The target is a J domain-containing protein from Myxococcota.

Target sequence: MSYREARELARLRHELRQRLLSSHGDGAQAVLARFRQAAEVHSSTSPELRGEYERWKLRFELLMNAPRPN

Starting minibinder: PSRRERILDRIADEYERRADRLLSRIVRVKVELRAAAAASGGSASSSAVVERLRRRIEDIKERYKRLADEGEEAVDRVEEEAEEEEDD

The two are predicted to dock like this:
């Protein structure tokens, strides 16, 4: 993985954290899609990225599926 | 990658794992809060359980902010050590 690609992943992680801390996941789909693509591109050299993607996806799904007041 | 880059990557990995625990916890607490608020009906704002869960969310947010600050300080220390090694 190039240095530039590693910095892009760090940026994507930052955006996912901010959306998770302060929102109900609005707009996370585009960031999740970019993270998934990076995990697929680097699957042989960084196989742990797929597991990380699945954890992010689950977090946003749990929030989206939680009961909403009224 | 250079030795400095490997050290910085280890620091980032450690702090990311700690951040992951806080993120997973805040998601669970937010889910519990929504369930408690739904169960309480129209009196959710006065429920002791709901108030406790809101407090836990704020506490987790503050812990997350402290963790981010600690990670930045750890990076600064590594960069200071690299500058000392430039005497070679």
């Amino acid at each position: 993985m190039s240095y530039r690609e590693a910095r892009e992943l760090a940026r994507l992680r930052h955006e996912l954290r901010q959306r998770l801390l302060s929102s109900h996941g609005d707009g996370a789909q585009a960031v999740l899609a970019r993270f998934r693509q990076a995990a697929e591109v680097h699957s042989s050299t960084s196989p742990e990225l797929r597991g990380e993607y699945e954890r992010w996806k689950l977090r946003f799904e749990l929030l989206m599926n939680a009961p909403r007041p009224n | 990658p250079s030795r400095r880059e490997r050290i910085l990557d280890r620091i980032a990995d450690e702090y990311e794992r700690r951040a992951d625990r806080l993120l997973s916890r805040i998601v669970r607490v937010k889910v519990e809060l929504r369930a408690a608020a739904a169960a309480s009906g129209g009196s959710a704002s006065s429920s002791a359980v709901v108030e406790r869960l809101r407090r836990r969310i704020e506490d987790i947010k503050e812990r997350y902010k402290r963790l981010a600050d600690e990670g930045e300080e750890a990076v600064d220390r590594v960069e200071e050590e690299a500058e000392e090694e430039e005497d070679d």

All structures and binding changes here come from a structure prediction model's assessment of each interface, and none was measured.

## Mutant 1: K65Y

Lys65, on the binder's second helix, had no lasting contact with the target. Replacing it with tyrosine increased predicted affinity. The new ring rested against target Leu21, probably covering a hydrophobic surface that the flexible lysine had not. This mutant became the current lead.

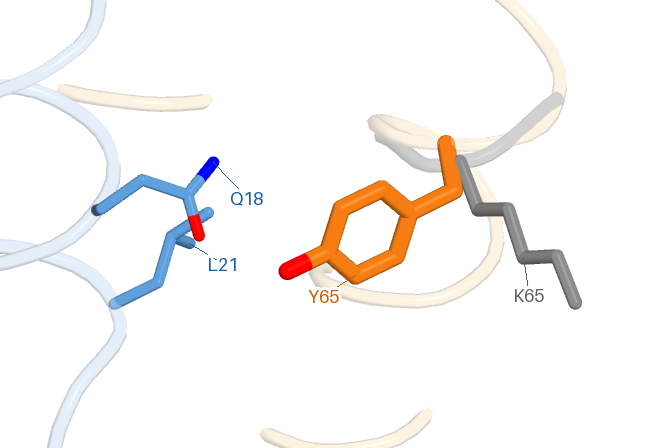
K65Y beside target Gln18 and Leu21, with the old side chain gray, the new one orange and target residues blue. Throughout, dashed lines are the polar contacts of just the one model drawn; the text counts only contacts that most of the models share.

## Mutant 2: A38G+Y65N

Ala38, on the binder's first helix, touched target Pro67, while binder Tyr65 covered target Leu21. The calculation disfavored the pair. Gly38 only grazed target Pro69, and Asn65 made no stable contact. Lost packing or glycine's tendency to loosen helices could be responsible.

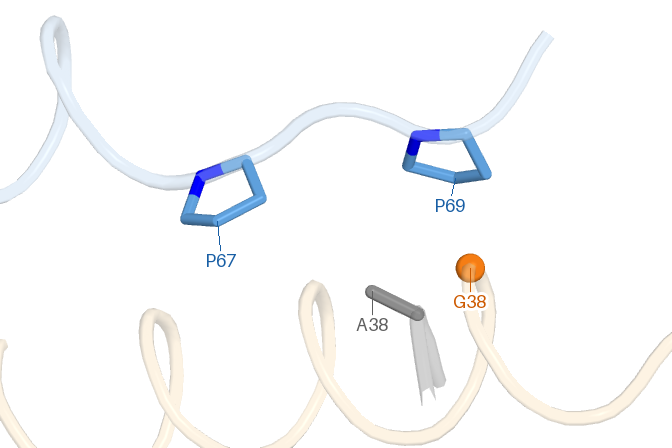
A38G with target Pro67 and Pro69.

## Mutant 3: L23F+V78A

Binder Leu23, on helix 1, sat against target Leu20 and Trp56, whereas Val78, on helix 2, lay outside the interface. This mutant was predicted to bind more tightly and became the current lead.

Phe23 kept leucine's partners and also reached target Arg17, Leu21 and Arg59, while Ala78 stayed out of contact. The binder shifted, its Asp9 and Glu16 forming salt bridges to target Arg7 and Arg17, respectively. Fuller packing by the ring is a plausible cause, though neither edit was tested alone.

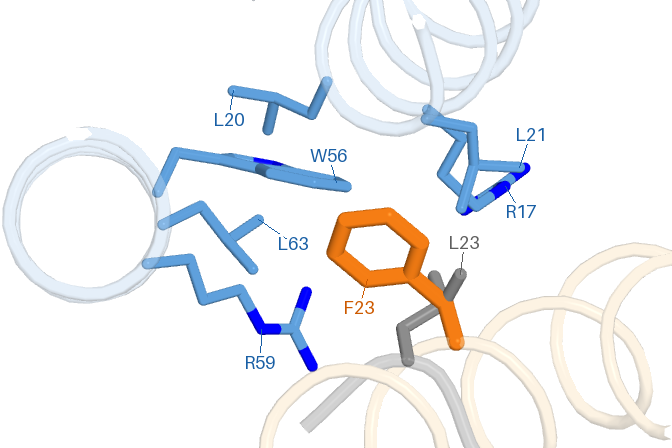
L23F among target Arg17, Leu20, Leu21, Trp56 and Arg59.

## Mutant 4: R34K+Y65F

Binder Arg34, on helix 1, touched target Pro67 and hydrogen-bonded to the target backbone at Leu62. Binder Tyr65 now only brushed target Gln18 and Leu21. Predicted affinity hardly moved, and neither edit was kept. Lys34 bonded to the backbone of target Asn65 and Phe65 leaned on target Leu21, suggesting that similar side chains did similar jobs.

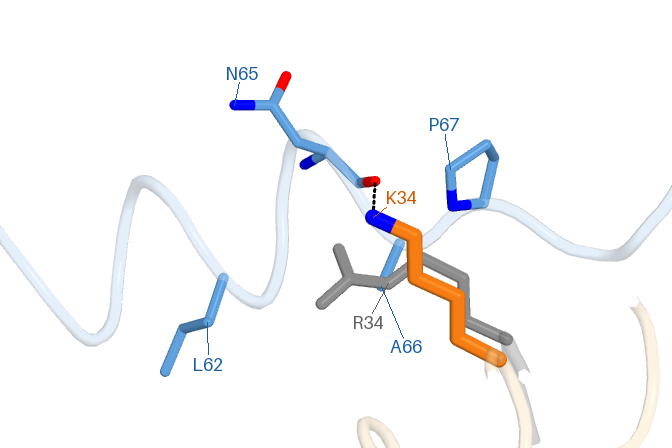
R34K near target Leu62, Asn65, Ala66 and Pro67.

## Mutant 5: A12N

Binder Ala12, on helix 1, made glancing contact with target Arg7. The calculation was indifferent to asparagine, so alanine stayed. Asn12 hydrogen-bonded to that arginine, but binder Asp9 lost its salt bridge to it, perhaps cancelling the gain.

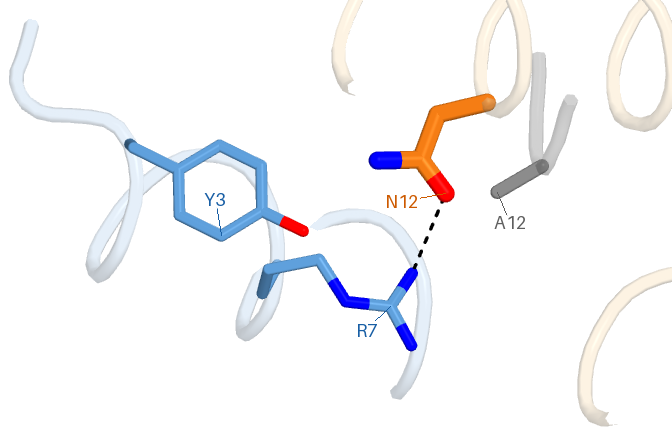
A12N with target Tyr3 and Arg7.

## Mutant 6: Y64W

Binder Tyr64, on helix 2, lay against target Arg17 and Leu21 and hydrogen-bonded to the arginine. With tryptophan, predicted affinity decreased sharply. Trp64 touched both residues and target Gln18 but lacked the hydrogen bond. That loss, or an awkward fit for the bulkier ring, may explain the drop.

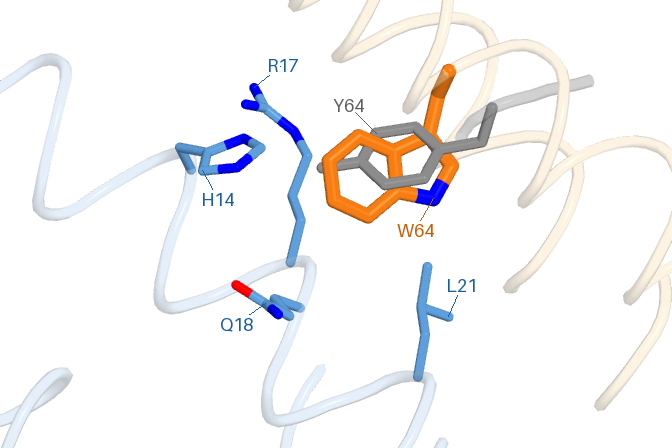
Y64W among target His14, Arg17, Gln18 and Leu21.

## Mutant 7: F23Y+A68N

Binder Phe23 was nestled among target Arg17, Leu20, Leu21, Trp56 and Arg59, and binder Ala68, on helix 2, just reached target His14. Together, the edits were expected to hurt badly. The model could not place the binder reliably, leaving no contacts to interpret. Burying a hydroxyl among hydrophobic residues may be costly, but A68N could also have contributed.

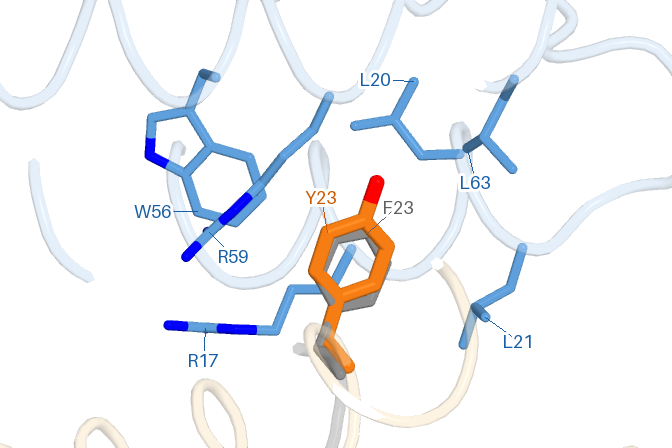
F23Y with target Arg17, Leu20, Leu21, Trp56 and Arg59.

## Mutant 8: A68H

Binder Ala68, with its faint contact to target His14, was next changed alone. The mutant was predicted to bind far more tightly and became the current lead.

His68 settled against that histidine, apparently spanning a gap that a methyl group could not fill. Elsewhere, binder Leu8 met target Tyr3 and binder Glu16 gained a salt bridge to target Arg13, although the bridge from binder Asp9 to target Arg7 was lost.

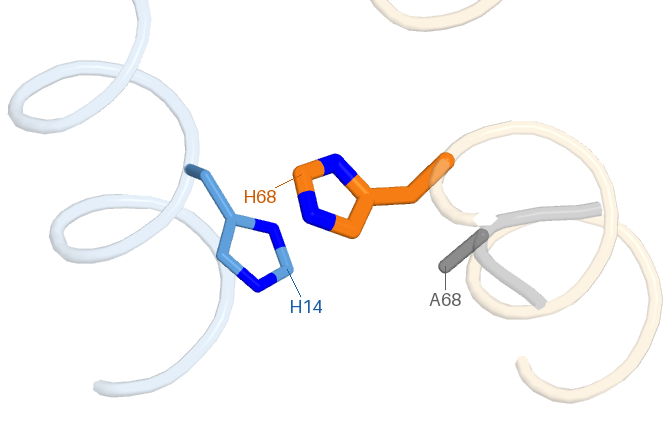
A68H beside target His14.

## Mutant 9: E16Q+R34L

Binder Glu16, on helix 1, formed salt bridges with target Arg13 and Arg17, close to the target's like-charged Glu52. Binder Arg34 bonded to the target backbone at Leu62 and Leu63 and touched target Ala66. Editing both decreased predicted affinity.

Gln16 touched only target Ala10, and Leu34 only target Ala66. The lost salt bridges and hydrogen bonds probably outweighed any relief from charge repulsion.

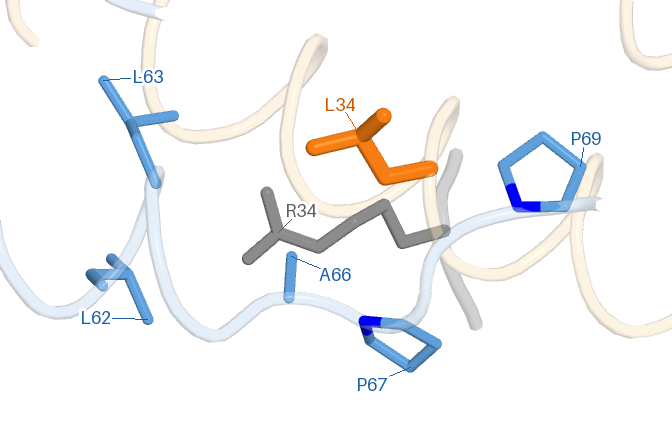
R34L near target Leu62, Leu63, Ala66 and Pro67.

## Mutant 10: E79K

Binder Glu79, late in helix 2, lay against target Tyr3 and hydrogen-bonded to it. Reversing the charge was expected to hurt. Lys79 scarcely reached the tyrosine, and binder Val75 lost contact with target Arg7. This end of the interface may have loosened, an effect that could depend on neighboring side chains.

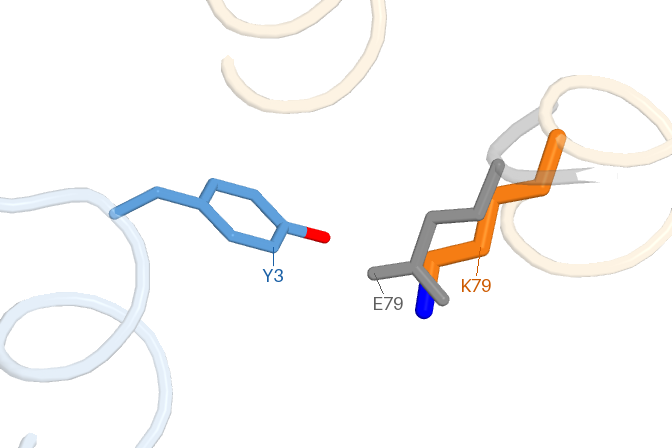
E79K beside target Tyr3.

## Mutant 11: A38N

In the current lead, binder Ala38 had no consistent target partner. Asparagine left predicted affinity about the same and was not kept. It found no partner either, which likely explains the tolerance.

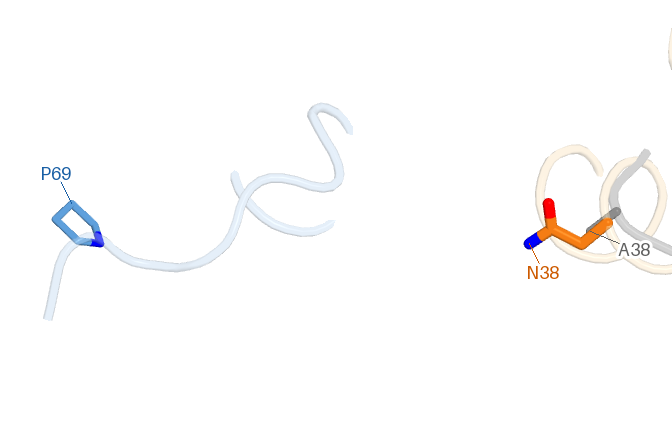
A38N with target Pro69.

## Mutant 12: V75P

Binder Val75, on helix 2, rested on target Arg7. The proline mutant was predicted to bind more weakly. Pro75 merely skimmed target Tyr3, binder Glu72 lost its salt bridge to target Arg7, and binder Glu79 let go of the tyrosine. Proline cannot donate a backbone hydrogen bond, so it probably distorted the helix.

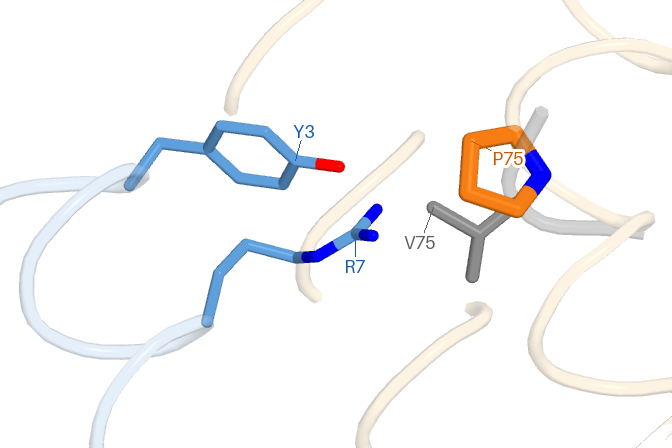
V75P with target Tyr3 and Arg7.

## Mutant 13: R34F

Binder Arg34 held the target backbone at Leu62 and Leu63 and touched target Ala66. The calculation showed no real preference for phenylalanine, so arginine stayed. The ring lay against target Leu63 and Ala66, perhaps trading hydrogen bonds for hydrophobic contact. This tolerance hints that E16Q was the costlier edit in mutant 9, without proving it.

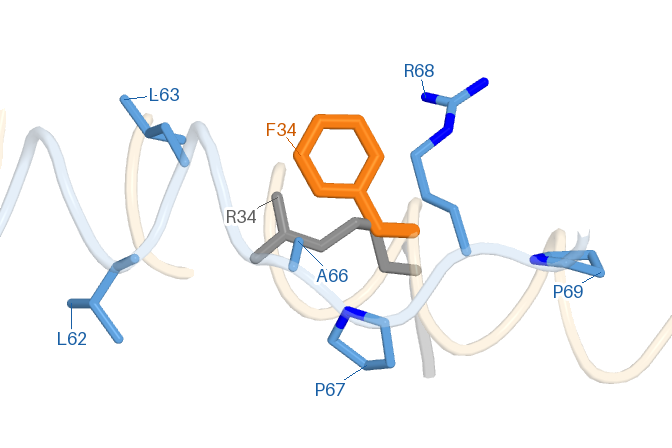
R34F near target Leu62, Leu63, Ala66 and Pro67.

## Mutant 14: V75L

Binder Val75, in contact with target Arg7, was lengthened to leucine. The edit was expected neither to help nor to hurt, and was dropped. Leu75 kept the same partner, and its extra carbon apparently added little.

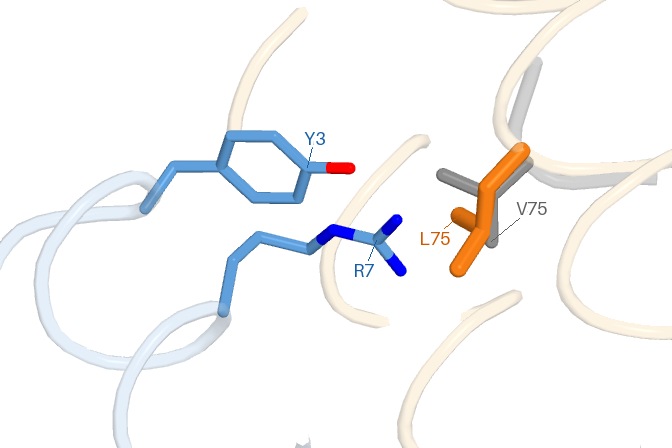
V75L with target Tyr3 and Arg7.

## Mutant 15: V27L

Binder Val27, on helix 1, touched target Leu63. Predicted affinity held steady with leucine, and the current lead stood. Leu27 also reached target Arg59, and binder Asp20 gained a salt bridge to target Arg17. The contacts do not explain why these additions brought no benefit.

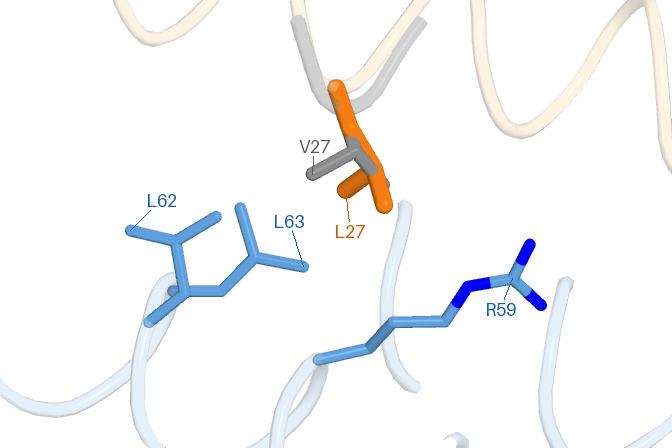
V27L near target Arg59, Leu62 and Leu63.

## Mutant 16: D87A

Asp87, near the binder's C-terminus, did not engage the target. The alanine mutant was predicted to bind about as tightly and was set aside. Ala87 made no contact either, so this charge probably matters little to the interface.

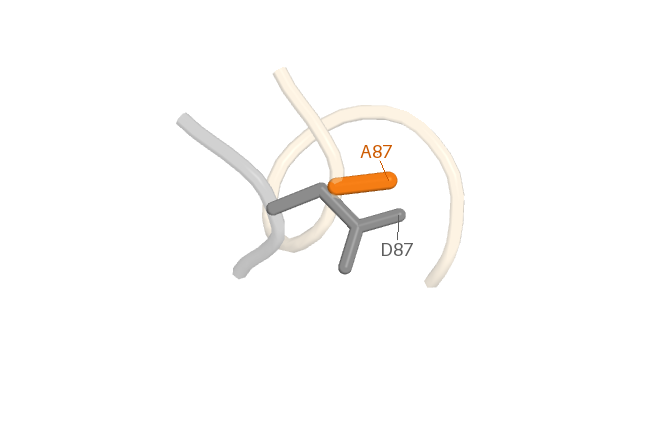
D87A, with no target residue close enough to show.

## Mutant 17: D20Y+G42L

Binder Asp20, on helix 1, formed a salt bridge with target Arg59, while Gly42, in the binder's loop, had no target partner. The calculation strongly disfavored this pair.

Tyr20 lay against the arginine without balancing its charge, Leu42 stayed out of contact, and binder Glu16 lost its bridge to target Arg13. Lost charge pairing is a likely cause, but replacing a flexible glycine might also have strained the loop.

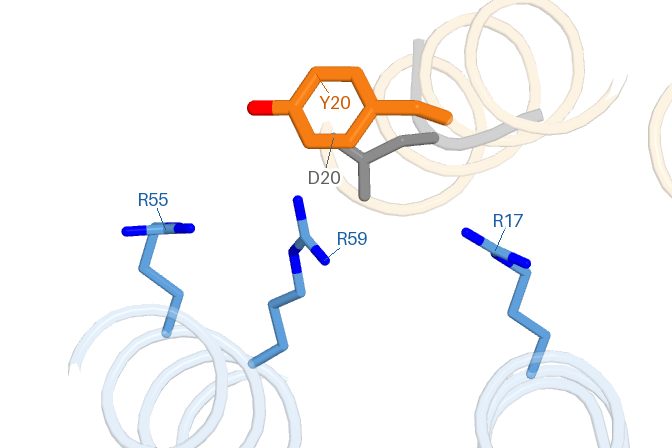
D20Y among target Arg17, Arg55 and Arg59.

## Mutant 18: A12N

This edit returned with binder His68 in place and binder Ala12 still only brushing target Arg7. Predicted affinity was again essentially unchanged, and alanine stayed. Asn12 hydrogen-bonded to the arginine, but binder Glu79 lost its packing against target Tyr3, possibly another even trade.

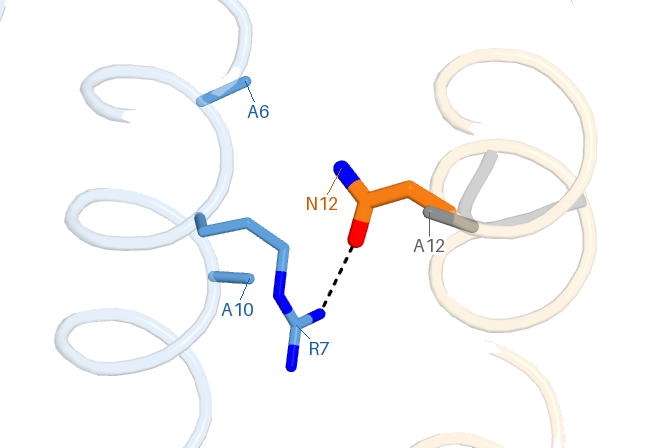
A12N near target Ala6, Arg7 and Ala10.

## Mutant 19: V75L+E79K

Binder Val75 and Glu79 contacted target Arg7 and Tyr3, respectively. Changing both made little difference to predicted affinity, and neither edit was kept. Leu75 grazed both target residues, and Lys79 only the tyrosine. These light contacts do not explain why E79K was tolerated here but disfavored alone.

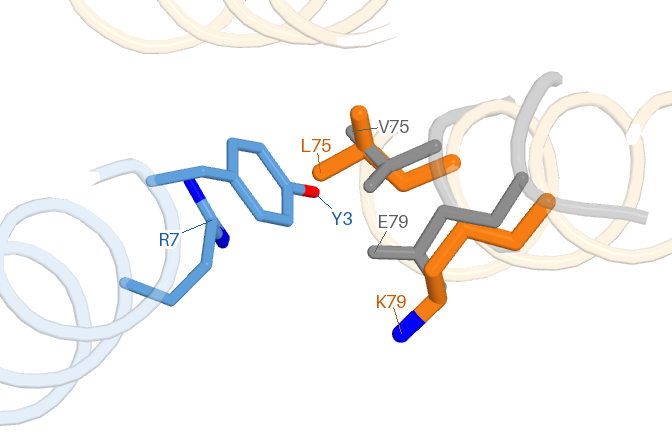
V75L+E79K with target Tyr3 and Arg7.

## The final design

The best design carried L23F+K65Y+A68H+V78A. It had a confidently modelled interface and was predicted to bind far more tightly than the starting minibinder.

Final sequence: PSRRERILDRIADEYERRADRLFSRIVRVKVELRAAAAASGGSASSSAVVERLRRRIEDIKERYYRLHDEGEEAVDRAEEEAEEEEDD

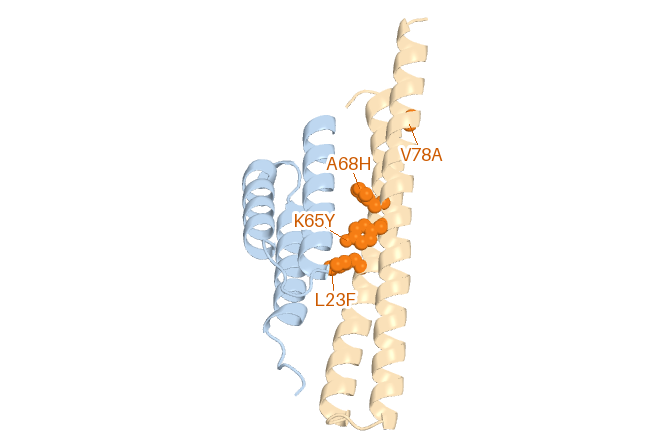
The final complex, with the target pale blue, the binder pale orange and side chains that differ from the start as orange spheres.

## What this target wants

The predictions favor well-fitted rings at the center of the interface. Binder Phe23 occupied the patch around target Leu20, Leu21 and Trp56, while binder Tyr64, Tyr65 and His68 gathered around target His14. Histidine at 68 gave the clearest predicted gain.

They also favor acids facing the target's arginines: binder Glu16 with Arg13 and Arg17, binder Asp20 with Arg59, and binder Glu72 with Arg7. At the edges, the binder accepted arginine or phenylalanine at 34 and valine or leucine at 75, with glutamate the safer choice at 79, opposite target Tyr3.

The calculation argues against tryptophan at binder position 64, proline at 75 and E79K alone. F23Y+A68N and D20Y+G42L were strongly disfavored, and E16Q+R34L and A38G+Y65N less so, though each only as a pair. Extra contacts did not reliably raise predicted affinity, and matching shape and charge appeared to matter more.